# Fitting an antibody Fv to a ribbon-helix-helix protein

The surface this Fv covers consists of two helical stretches and the tail that follows them, with hydrophobic side chains bordered by polar ones. It belongs to a ribbon-helix-helix domain-containing protein from Alphaproteobacteria.

Target sequence: MNVKRSLSLAGHRTSLALEPEFWTAAESLAGQRGQSLAAFVLDIDRTRGARNLASAVRVAVLADLTAPQRAVSSS

Starting Fv: VH: QVQLVQSGAEVKKPGSSVKVSCKASGGSLSKHAVIWVRQAPGQGLEWMGRIVPIVGLTNYAQKFQGRVTITADKSTTTAYMELSSLRSEDTAVYYCARSGNLNSSSGGGDWGQGTLVTVSS VL: DIQMTQSPSTLSASVGDRVTITCRASQSIYSNLAWYQQKPGKAPKLLIYKASTLQSGVPSRFSGSGSGTEFTLTISSLQPDDFATYYCQQSYTPVGTFGQGTKLEIK

Modelled complex:
């Protein structure tokens, strides 16, 4: 079941619906990078091109979980 | 503080399977990976596999691919490791560990007490 | 799977000594390395993660260094409580790997 949340992305309110599991994963990965959830989603939004944002976020979460840990933190 | 409590010791015959449980008490596994590690008597630590419980993603060491299955319950409070086609070389203490991060294969700071599995004819 | 090789296999030292244990990876793991201490009959205890970050509650005499393929664990002044076996573990890939261990014996 999708959960709808509102985020401020570069000063614009954007509504995004994801499954609870993906919200939890995105929040955790953002925290590991020292980012707010909004900043994490914004980075994805800026590189997704024409892709649906929810889909782009799910794909980014999957990619992070399956990739080697080269760039783990923003420090 | 989270505690990882594992199921009790088991004695198994060659050719059978064993399933060891690992329950998080005082916390959950939803923001972590869980790894399974074993240690044969007098030997070093051997990394077996991991699960990311929130999404069910698993990865196995090549040595155990095809014999090990790692699962977690939907509540993300308990993980399981099942090892099939047991041999005497599988006699070991089996540990679960909770990583610090969702996307890690590290054992981290939270380890179960260990489960002795003895395989004898 | 990435190979991790520790040296030496066994190390004998006296209380007060500075000791160094080395861990080598078969390919670059950047800084994705942890060090564990294990005493007989007990689960491993995390000492260092990300090559050089000290785990909370671990005495400051323990330190880690290195990146890429070569890493060291240093105990600056060996104490009686430090008798144990030490393991490195890479977490660069989704499949982790432990080194074979270094047994530290205190004279």
């Amino acid at each position: 079941m999708n959960v709808k949340r509102s985020l401020s992305l570069a000063g614009h309110r954007t509504s995004l619906a994801l499954e609870p599991e993906f919200w939890t994963a995105a929040e955790s990965l953002a925290g590991q990078r020292g980012q707010s959830l909004a900043a994490f989603v914004l980075d994805i939004d800026r590189t997704r091109g024409a892709r649906n944002l929810a889909s782009a976020v799910r794909v980014a979460v999957l990619a992070d979980l399956t990739a080697p840990q080269r760039a783990v933190s923003s420090s | 503080q989270v505690q990882l409590v594992q199921s009790g010791a088991e004695v198994k015959k060659p050719g059978s399977s064993v399933k060891v449980s690992c329950k998080a008490s005082g916390g959950s596994l939803s923001k972590h990976a869980v790894i399974w590690v074993r240690q044969a008597p007098g030997q070093g630590l051997e990394w077996m596999g991991r699960i990311v419980p929130i999404v069910g993603l698993t990865n196995y060491a090549q040595k155990f691919q095809g014999r090990v299955t790692i699962t977690a319950d939907k509540s993300t409070t308990t993980a399981y490791m099942e090892l099939s086609s047991l041999r005497s070389e599988d006699t070991a203490v089996y540990y679960c560990a909770r990583s610090g991060n969702l996307n890690s294969s590290s054992g981290g700071g939270d380890w179960g007490q260990g489960t002795l599995v003895t395989v004898s004819s | 799977d990435i190979q991790m090789t520790q040296s030496p296999s066994t190390l004998s030292a006296s209380v007060g000594d500075r000791v160094t244990i080395t861990c080598r990876a078969s390919q670059s793991i950047y800084s994705n390395l942890a060090w564990y201490q294990q005493k007989p009959g007990k689960a491993p205890k995390l000492l260092i993660y990300k090559a050089s970050t000290l785990q909370s509650g671990v005495p400051s005499r323990f330190s880690g260094s290195g990146s890429g393929t070569e890493f060291t664990l240093t105990i600056s002044s060996l104490q009686p409580d430090d008798f144990a076996t030490y393991y490195c573990q890479q977490s660069y890939t989704p499949v982790g790997t432990f080194g074979q261990g270094t047994k530290l014996e205190i004279k």

All structures and binding changes here are computed predictions, not experimental observations. H: and L: mark the binder's heavy and light chains, and unprefixed residues belong to the target. Numbering is sequential along each chain, not by an antibody scheme. Each mutant is built on and compared with the parent, the best design so far.

## The heavy-chain loops on the helices

The first mutant pairs H:I54K with L:S91E and is expected to hurt badly. In the parent, H:I54 of CDR-H2 rests against E21, while L:S91 of CDR-L3 only grazes Q69. A lysine near a glutamate might suggest a salt bridge, but charges at an interface must repay the cost of shedding water, and these may not. The mutant has no reliable pose, so this remains an inference.

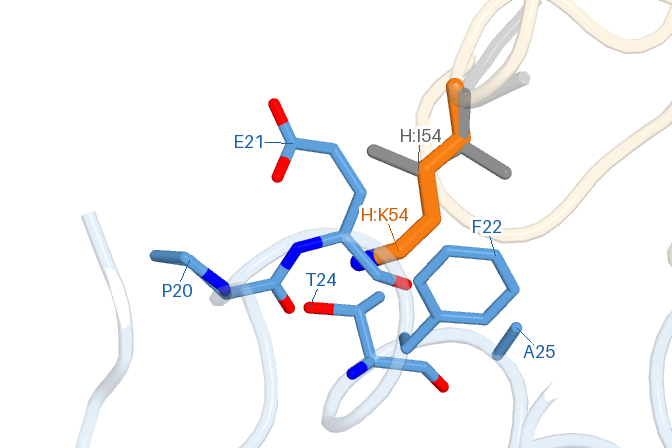
H:I54K is overlaid on the parent's pose near E21 and T24, with the old side chain gray, the new one orange and target residues blue. Throughout, dashed lines are the polar contacts of just the one model drawn; the description keeps to bonds found in a majority of the models.

Combining H:R50Y with H:N103Q is predicted to be very harmful. H:R50 in CDR-H2 hydrogen-bonds to the backbone of L65. H:N103 in CDR-H3 bonds to Q32, D64 and Q69 while lying against L29 and L65. No dependable complex emerges, plausibly because tyrosine cannot reproduce arginine's bonding geometry, or because glutamine's extra methylene pushes the amide past its partners.

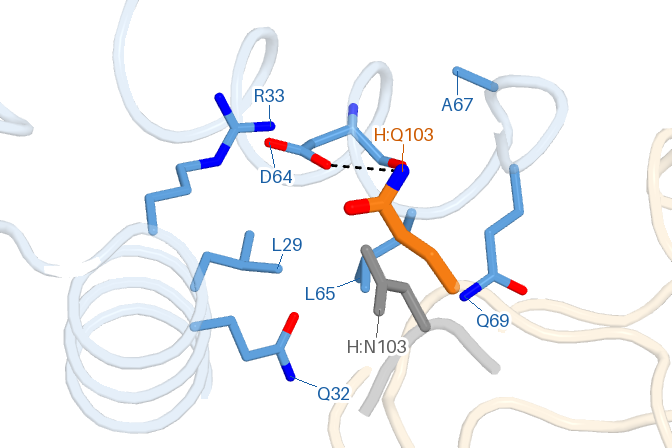
H:N103Q is shown among L29, Q32, D64, L65 and Q69.

The swaps H:I54L, H:L102I and H:N103H are together expected to reduce affinity. The parent's H:L102 nestles against A25, L29 and L65, and its backbone bonds to Q32. Exchanging leucine and isoleucine keeps the hydrophobicity but moves the branch point, and histidine puts a ring where a small amide sat. Any of these could spoil the fit, and the new pose is too uncertain to say which.

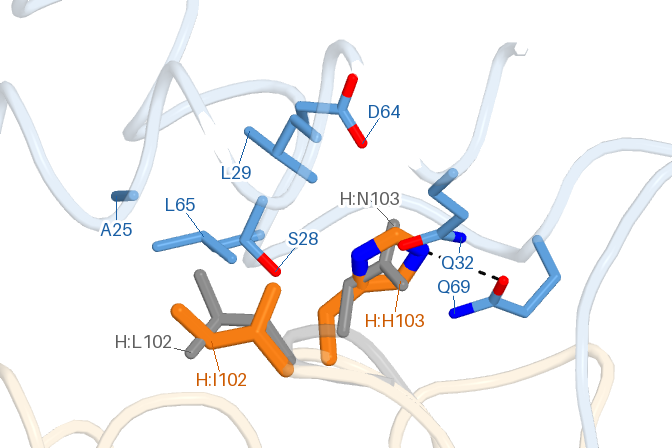
H:N103H and H:L102I appear with A25, L29, Q32, L65 and Q69.

## The tail and the helical rim

In CDR-L1, L:Y30H plus L:N32K is expected to hurt. L:Y30 leans on R70, and L:N32 touches Q69 and hydrogen-bonds to its backbone. The mutant cannot be placed with confidence. A smaller ring may cover R70 less well, and lysine brings a positive charge near that arginine.

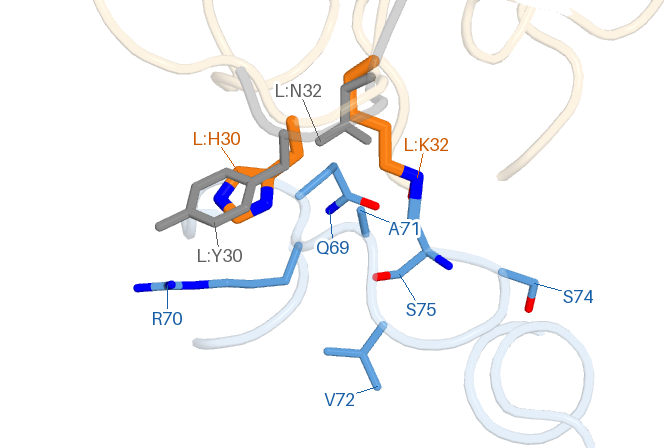
L:N32K and L:Y30H are drawn beside Q69, R70 and A71.

Back on the heavy chain, H:K31F with H:V55T is expected to reduce affinity sharply. H:K31 in CDR-H1 lies against T24, and H:V55 in CDR-H2 just brushes L65. Phenylalanine may be too rigid for the first site, or threonine too polar for the second. With no trustworthy new pose, these modest contacts do not explain so large a loss.

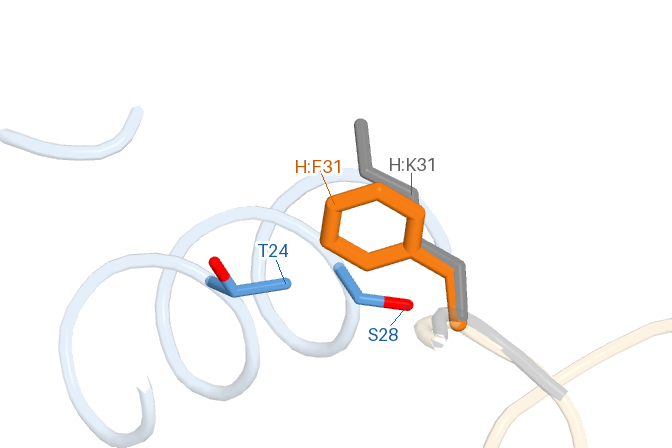
H:K31F is superimposed on the parent's pose next to T24 and S28.

L:N32A and L:Y92N make a mutant that is predicted to be strongly harmful. Both positions hold Q69 in the parent, where L:Y92 of CDR-L3 covers P68 and Q69 and forms a backbone-to-backbone hydrogen bond with the latter. Alanine has no side-chain group for hydrogen bonding, and asparagine lacks the flat face that suits a proline. Either loss could explain why no clear binding mode remains.

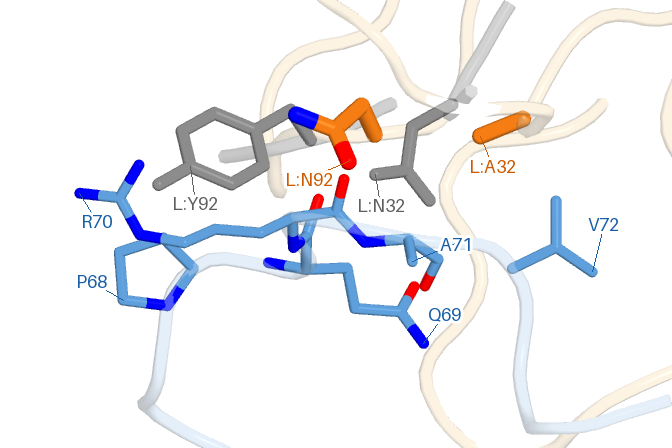
L:Y92N and L:N32A are shown along P68, Q69 and R70.

Trimming side chains with L:Y30S and L:S91A is expected to hurt. This removes the ring that meets R70 and a hydroxyl near Q69, and it leaves the pose uncertain. The ring has the more substantial contact, but the two effects cannot be separated.

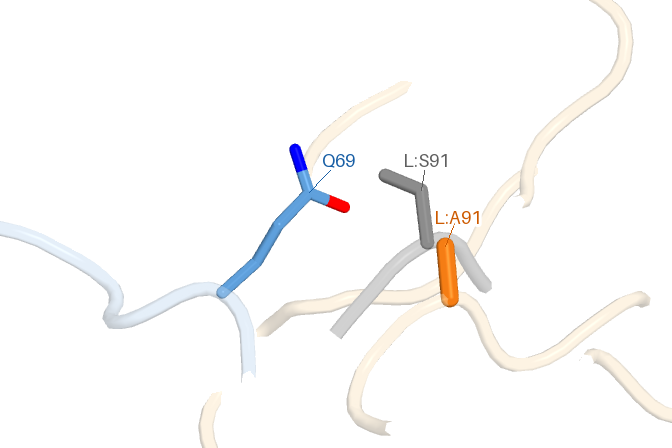
L:S91A is drawn with Q69.

## The helical face from E21 to Q32

The mutant carrying H:I54V and H:N103T is expected to enhance affinity, and it becomes the parent. H:V54 retains E21 and picks up T24, which H:K31 releases. H:T103 keeps hydrogen bonds to Q32 and Q69 and contact with L65, while giving up D64 and L29. Compact, beta-branched residues may simply fit better here, though neither swap is tested alone. A design can evidently lose a hydrogen bond and still improve in prediction.

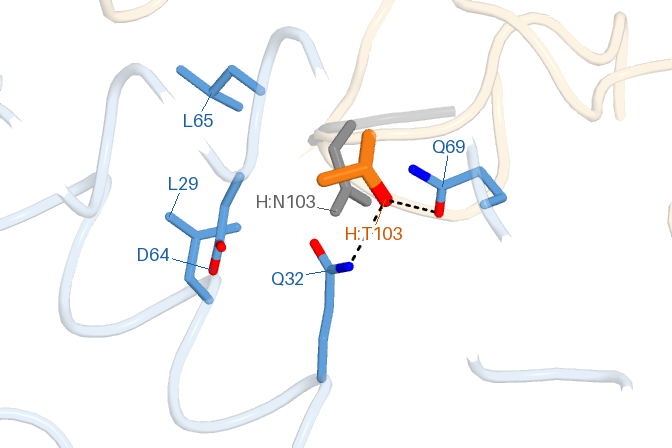
H:N103T is shown with L29, Q32, D64, L65 and Q69.

Adding H:S30D and H:V55L is predicted to be helpful, so both carry forward. H:D30 in CDR-H1 settles against T24, which serine only skimmed. Where valine had glancing contacts, H:L55 now presses on E21, F22 and A25, although H:T103 loses touch with L65. The likely gain is fuller coverage of this helix.

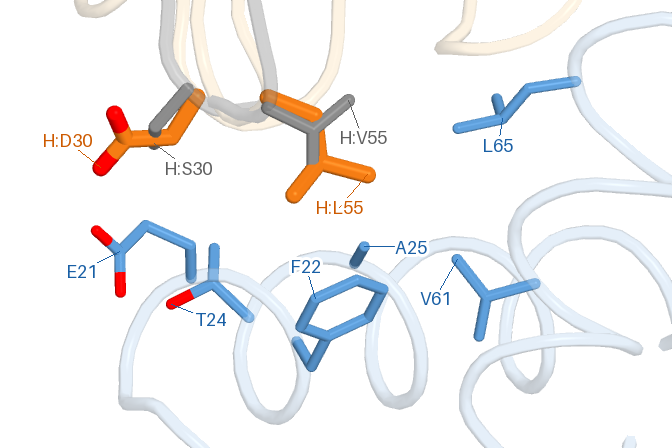
H:V55L and H:S30D appear beside E21, F22, T24 and A25.

## Where the helix meets the tail

In CDR-L3, L:Y92T with L:P94F is expected to hurt severely. The parent lays L:Y92 over P68 and Q69, and L:P94 against T66 and A67. Threonine offers much less surface than tyrosine, while phenylalanine adds bulk and removes proline's backbone restraint. The mutant has no convincing pose, perhaps because the loop no longer matches the tail.

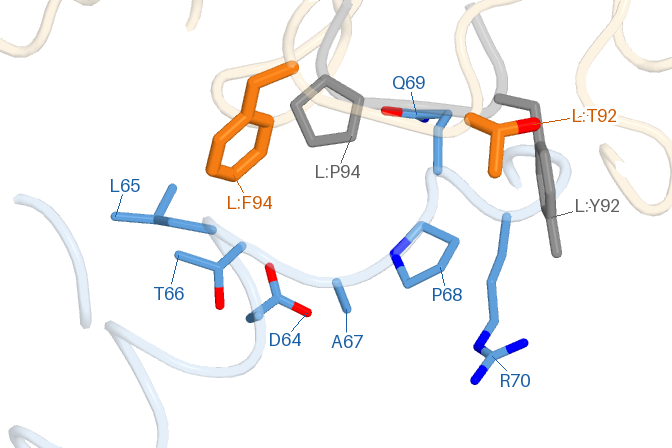
L:Y92T and L:P94F are drawn with T66, A67, P68 and Q69.

Taken together, L:N32H, L:Y49N and L:Y92L are expected to reduce affinity greatly. They replace the asparagine bonded to the Q69 backbone, a framework tyrosine touching S75, and the ring on P68. Their new contacts cannot be read reliably, but losing aromatic surface along the tail is a reasonable suspect.

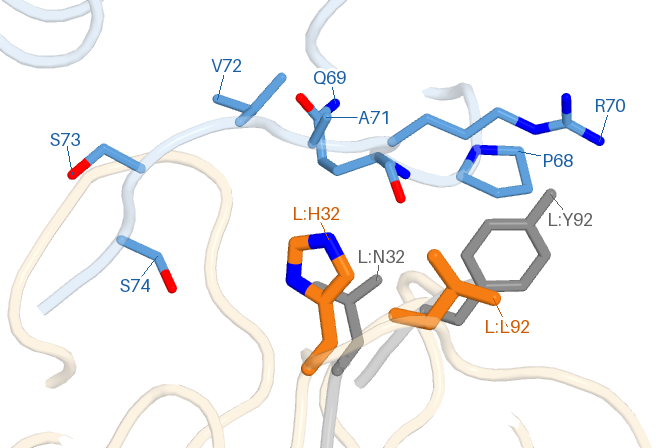
L:Y92L and L:N32H are shown near P68, Q69 and R70.

The combination of H:L57I, H:G100E and L:S31T is expected to help, and all three enter the parent. H:I57 in CDR-H2 stays on L65 but drops leucine's contact with L62. Neither H:E100 nor L:T31 touches the target consistently. Meanwhile, L:Y30 leaves R70 and L:N32 loses its bond to the Q69 backbone. The contacts do not explain this gain.

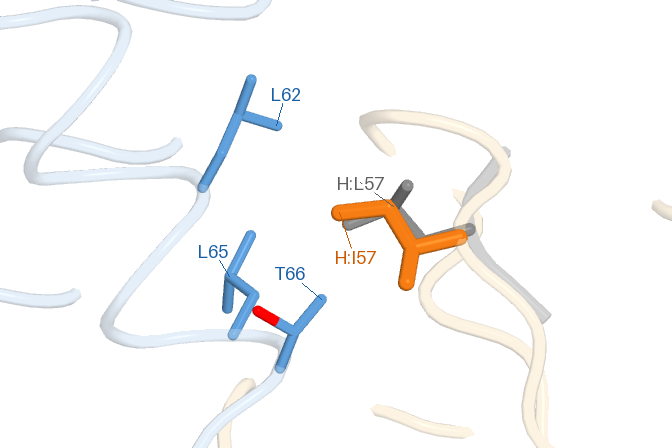
H:L57I is drawn alongside L62, L65 and T66.

## The F22 patch and the Q32–Q69 pair

Shortening two side chains through H:L55V and H:T103S is predicted to be highly harmful. H:V55 still reaches E21 but misses F22. H:S103 bonds only to Q32, whereas threonine links Q32 with Q69. H:K31 also comes away from S28, and H:V52 from L65. Leucine's reach probably matters, and threonine's methyl group may help orient its hydroxyl.

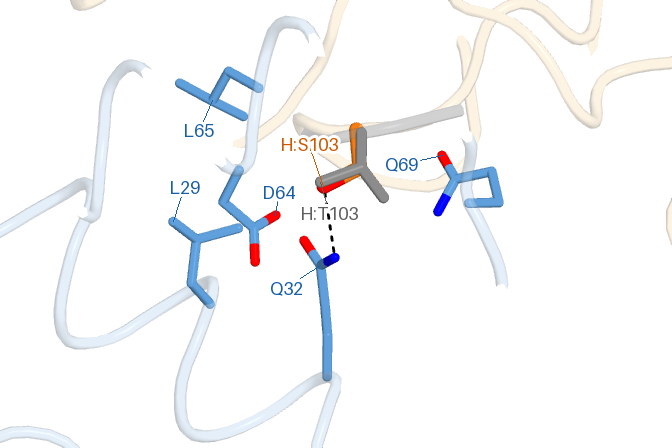
H:T103S appears among L29, Q32, L65 and Q69.

A mutant with H:D30T, H:L55R and L:Y92L is expected to hurt a great deal. H:D30 now makes only slight contact with T24 in the parent, so suspicion falls on the other swaps. Arginine brings a long, charged side chain to the site against E21 and F22, and leucine replaces the ring on P68. No credible pose is available to tell these apart.

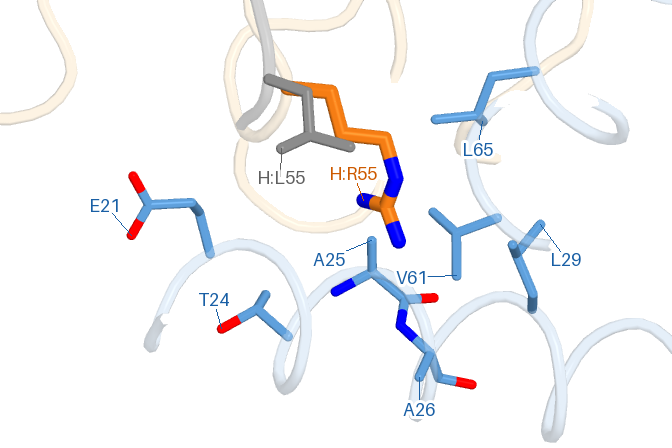
H:L55R is laid onto the parent's pose near E21, A25, V61 and L65.

Two phenylalanines, H:L55F and L:Y92F, are expected to reduce affinity. H:F55 keeps E21 and F22 and adds A25 and L65, but the binder shifts. L:F92 leaves P68 and Q69 and merely grazes Q32. H:R50 loses its bond to the L65 backbone as H:N59 gains one, and H:K31 and H:V52 lose their contacts. New packing by H:I57 on T66 and H:L102 on T24 apparently does not compensate. Either the added bulk or the missing hydroxyl could drive the shift.

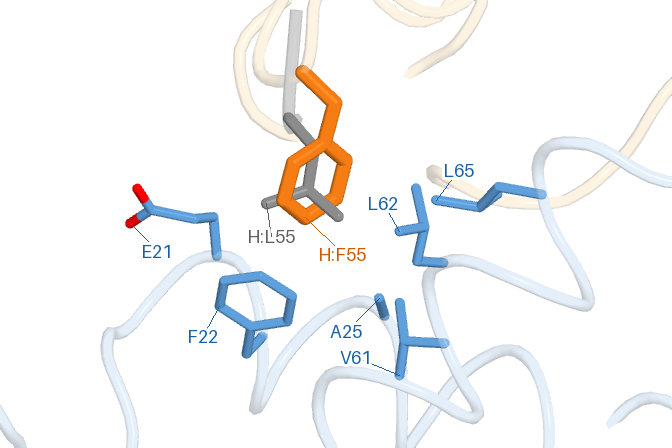
H:L55F is shown with E21, F22, A25 and L65.

Pairing H:D30S with H:L102P is predicted to be very harmful. Against the faint contact of H:D30 with T24, H:L102 has far more to lose: it fits among A25, S28, L29 and L65 and bonds to Q32 through its backbone. Proline lacks both leucine's reach and a backbone NH, and it constrains the loop. That makes it the likelier reason no well-defined complex emerges.

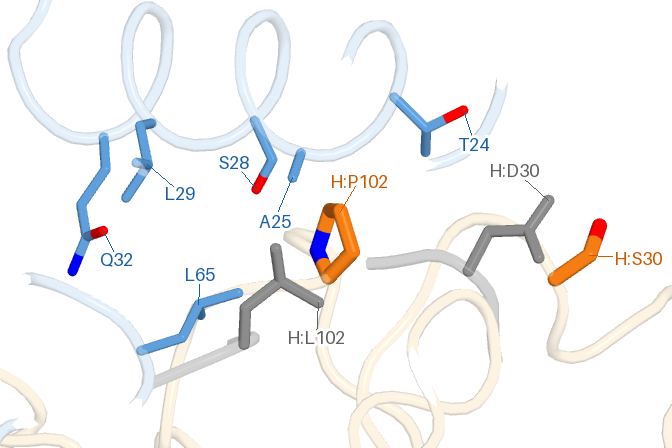
H:L102P and H:D30S are drawn with T24, A25, S28, L29, Q32 and L65.

H:L55F, this time with L:T93L and L:V95T, is expected to reduce affinity steeply. The new light-chain residues scarcely reach P68. H:F55 again spreads onto A25 and L65, and again the binder shifts. H:T103 gains L65, but H:K31 loses S28, H:V52 loses L65 and H:V54 loses T24. Since L:Y92 is unchanged here, the repeated shift suggests that phenylalanine is too large for this site.

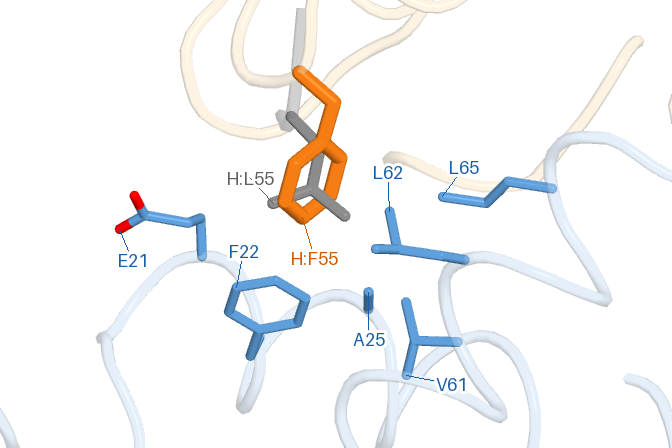
H:L55F appears beside E21, F22, A25, V61, L62 and L65.

## The whole interface

The best design carries H:S30D, H:I54V, H:V55L, H:L57I, H:G100E, H:N103T and L:S31T. Together they are expected to enhance affinity greatly over the start, and the interface is modelled with confidence.

Final Fv: VH: QVQLVQSGAEVKKPGSSVKVSCKASGGSLDKHAVIWVRQAPGQGLEWMGRIVPVLGITNYAQKFQGRVTITADKSTTTAYMELSSLRSEDTAVYYCARSENLTSSSGGGDWGQGTLVTVSS VL: DIQMTQSPSTLSASVGDRVTITCRASQSIYTNLAWYQQKPGKAPKLLIYKASTLQSGVPSRFSGSGSGTEFTLTISSLQPDDFATYYCQQSYTPVGTFGQGTKLEIK

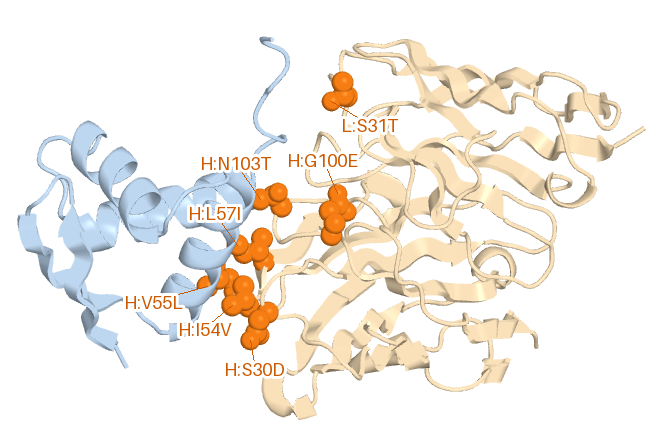
The final complex shows the target in pale blue and the binder in pale orange, with side chains that differ from the start as orange spheres.

On the helices, the predictions favor aliphatic side chains of closely matched size. H:L102 sits among A25, S28, L29 and L65, H:L55 reaches E21 and F22, and H:V54 covers E21 and T24. H:V52 and H:I57 meet L65, whose backbone bonds to H:R50. Between Q32 and Q69, the preference is for a small, branched hydrogen-bonding residue, H:T103. Along the tail, the favored designs keep tyrosine at L:Y92 against P68 and Q69, and proline at L:P94 against T66 and A67, with L:N32 and L:Y30 alongside.

Because the swaps come in groups, each single-position rule is an inference. With that caveat, the predictions argue against positive charge at H:54 or H:55, a shorter or aromatic replacement for H:L55, proline at H:102, and serine or bulkier polar residues at H:103. They also favor keeping the light-chain tyrosines, and avoiding extra local contact that comes at the price of moving the rest of the binder.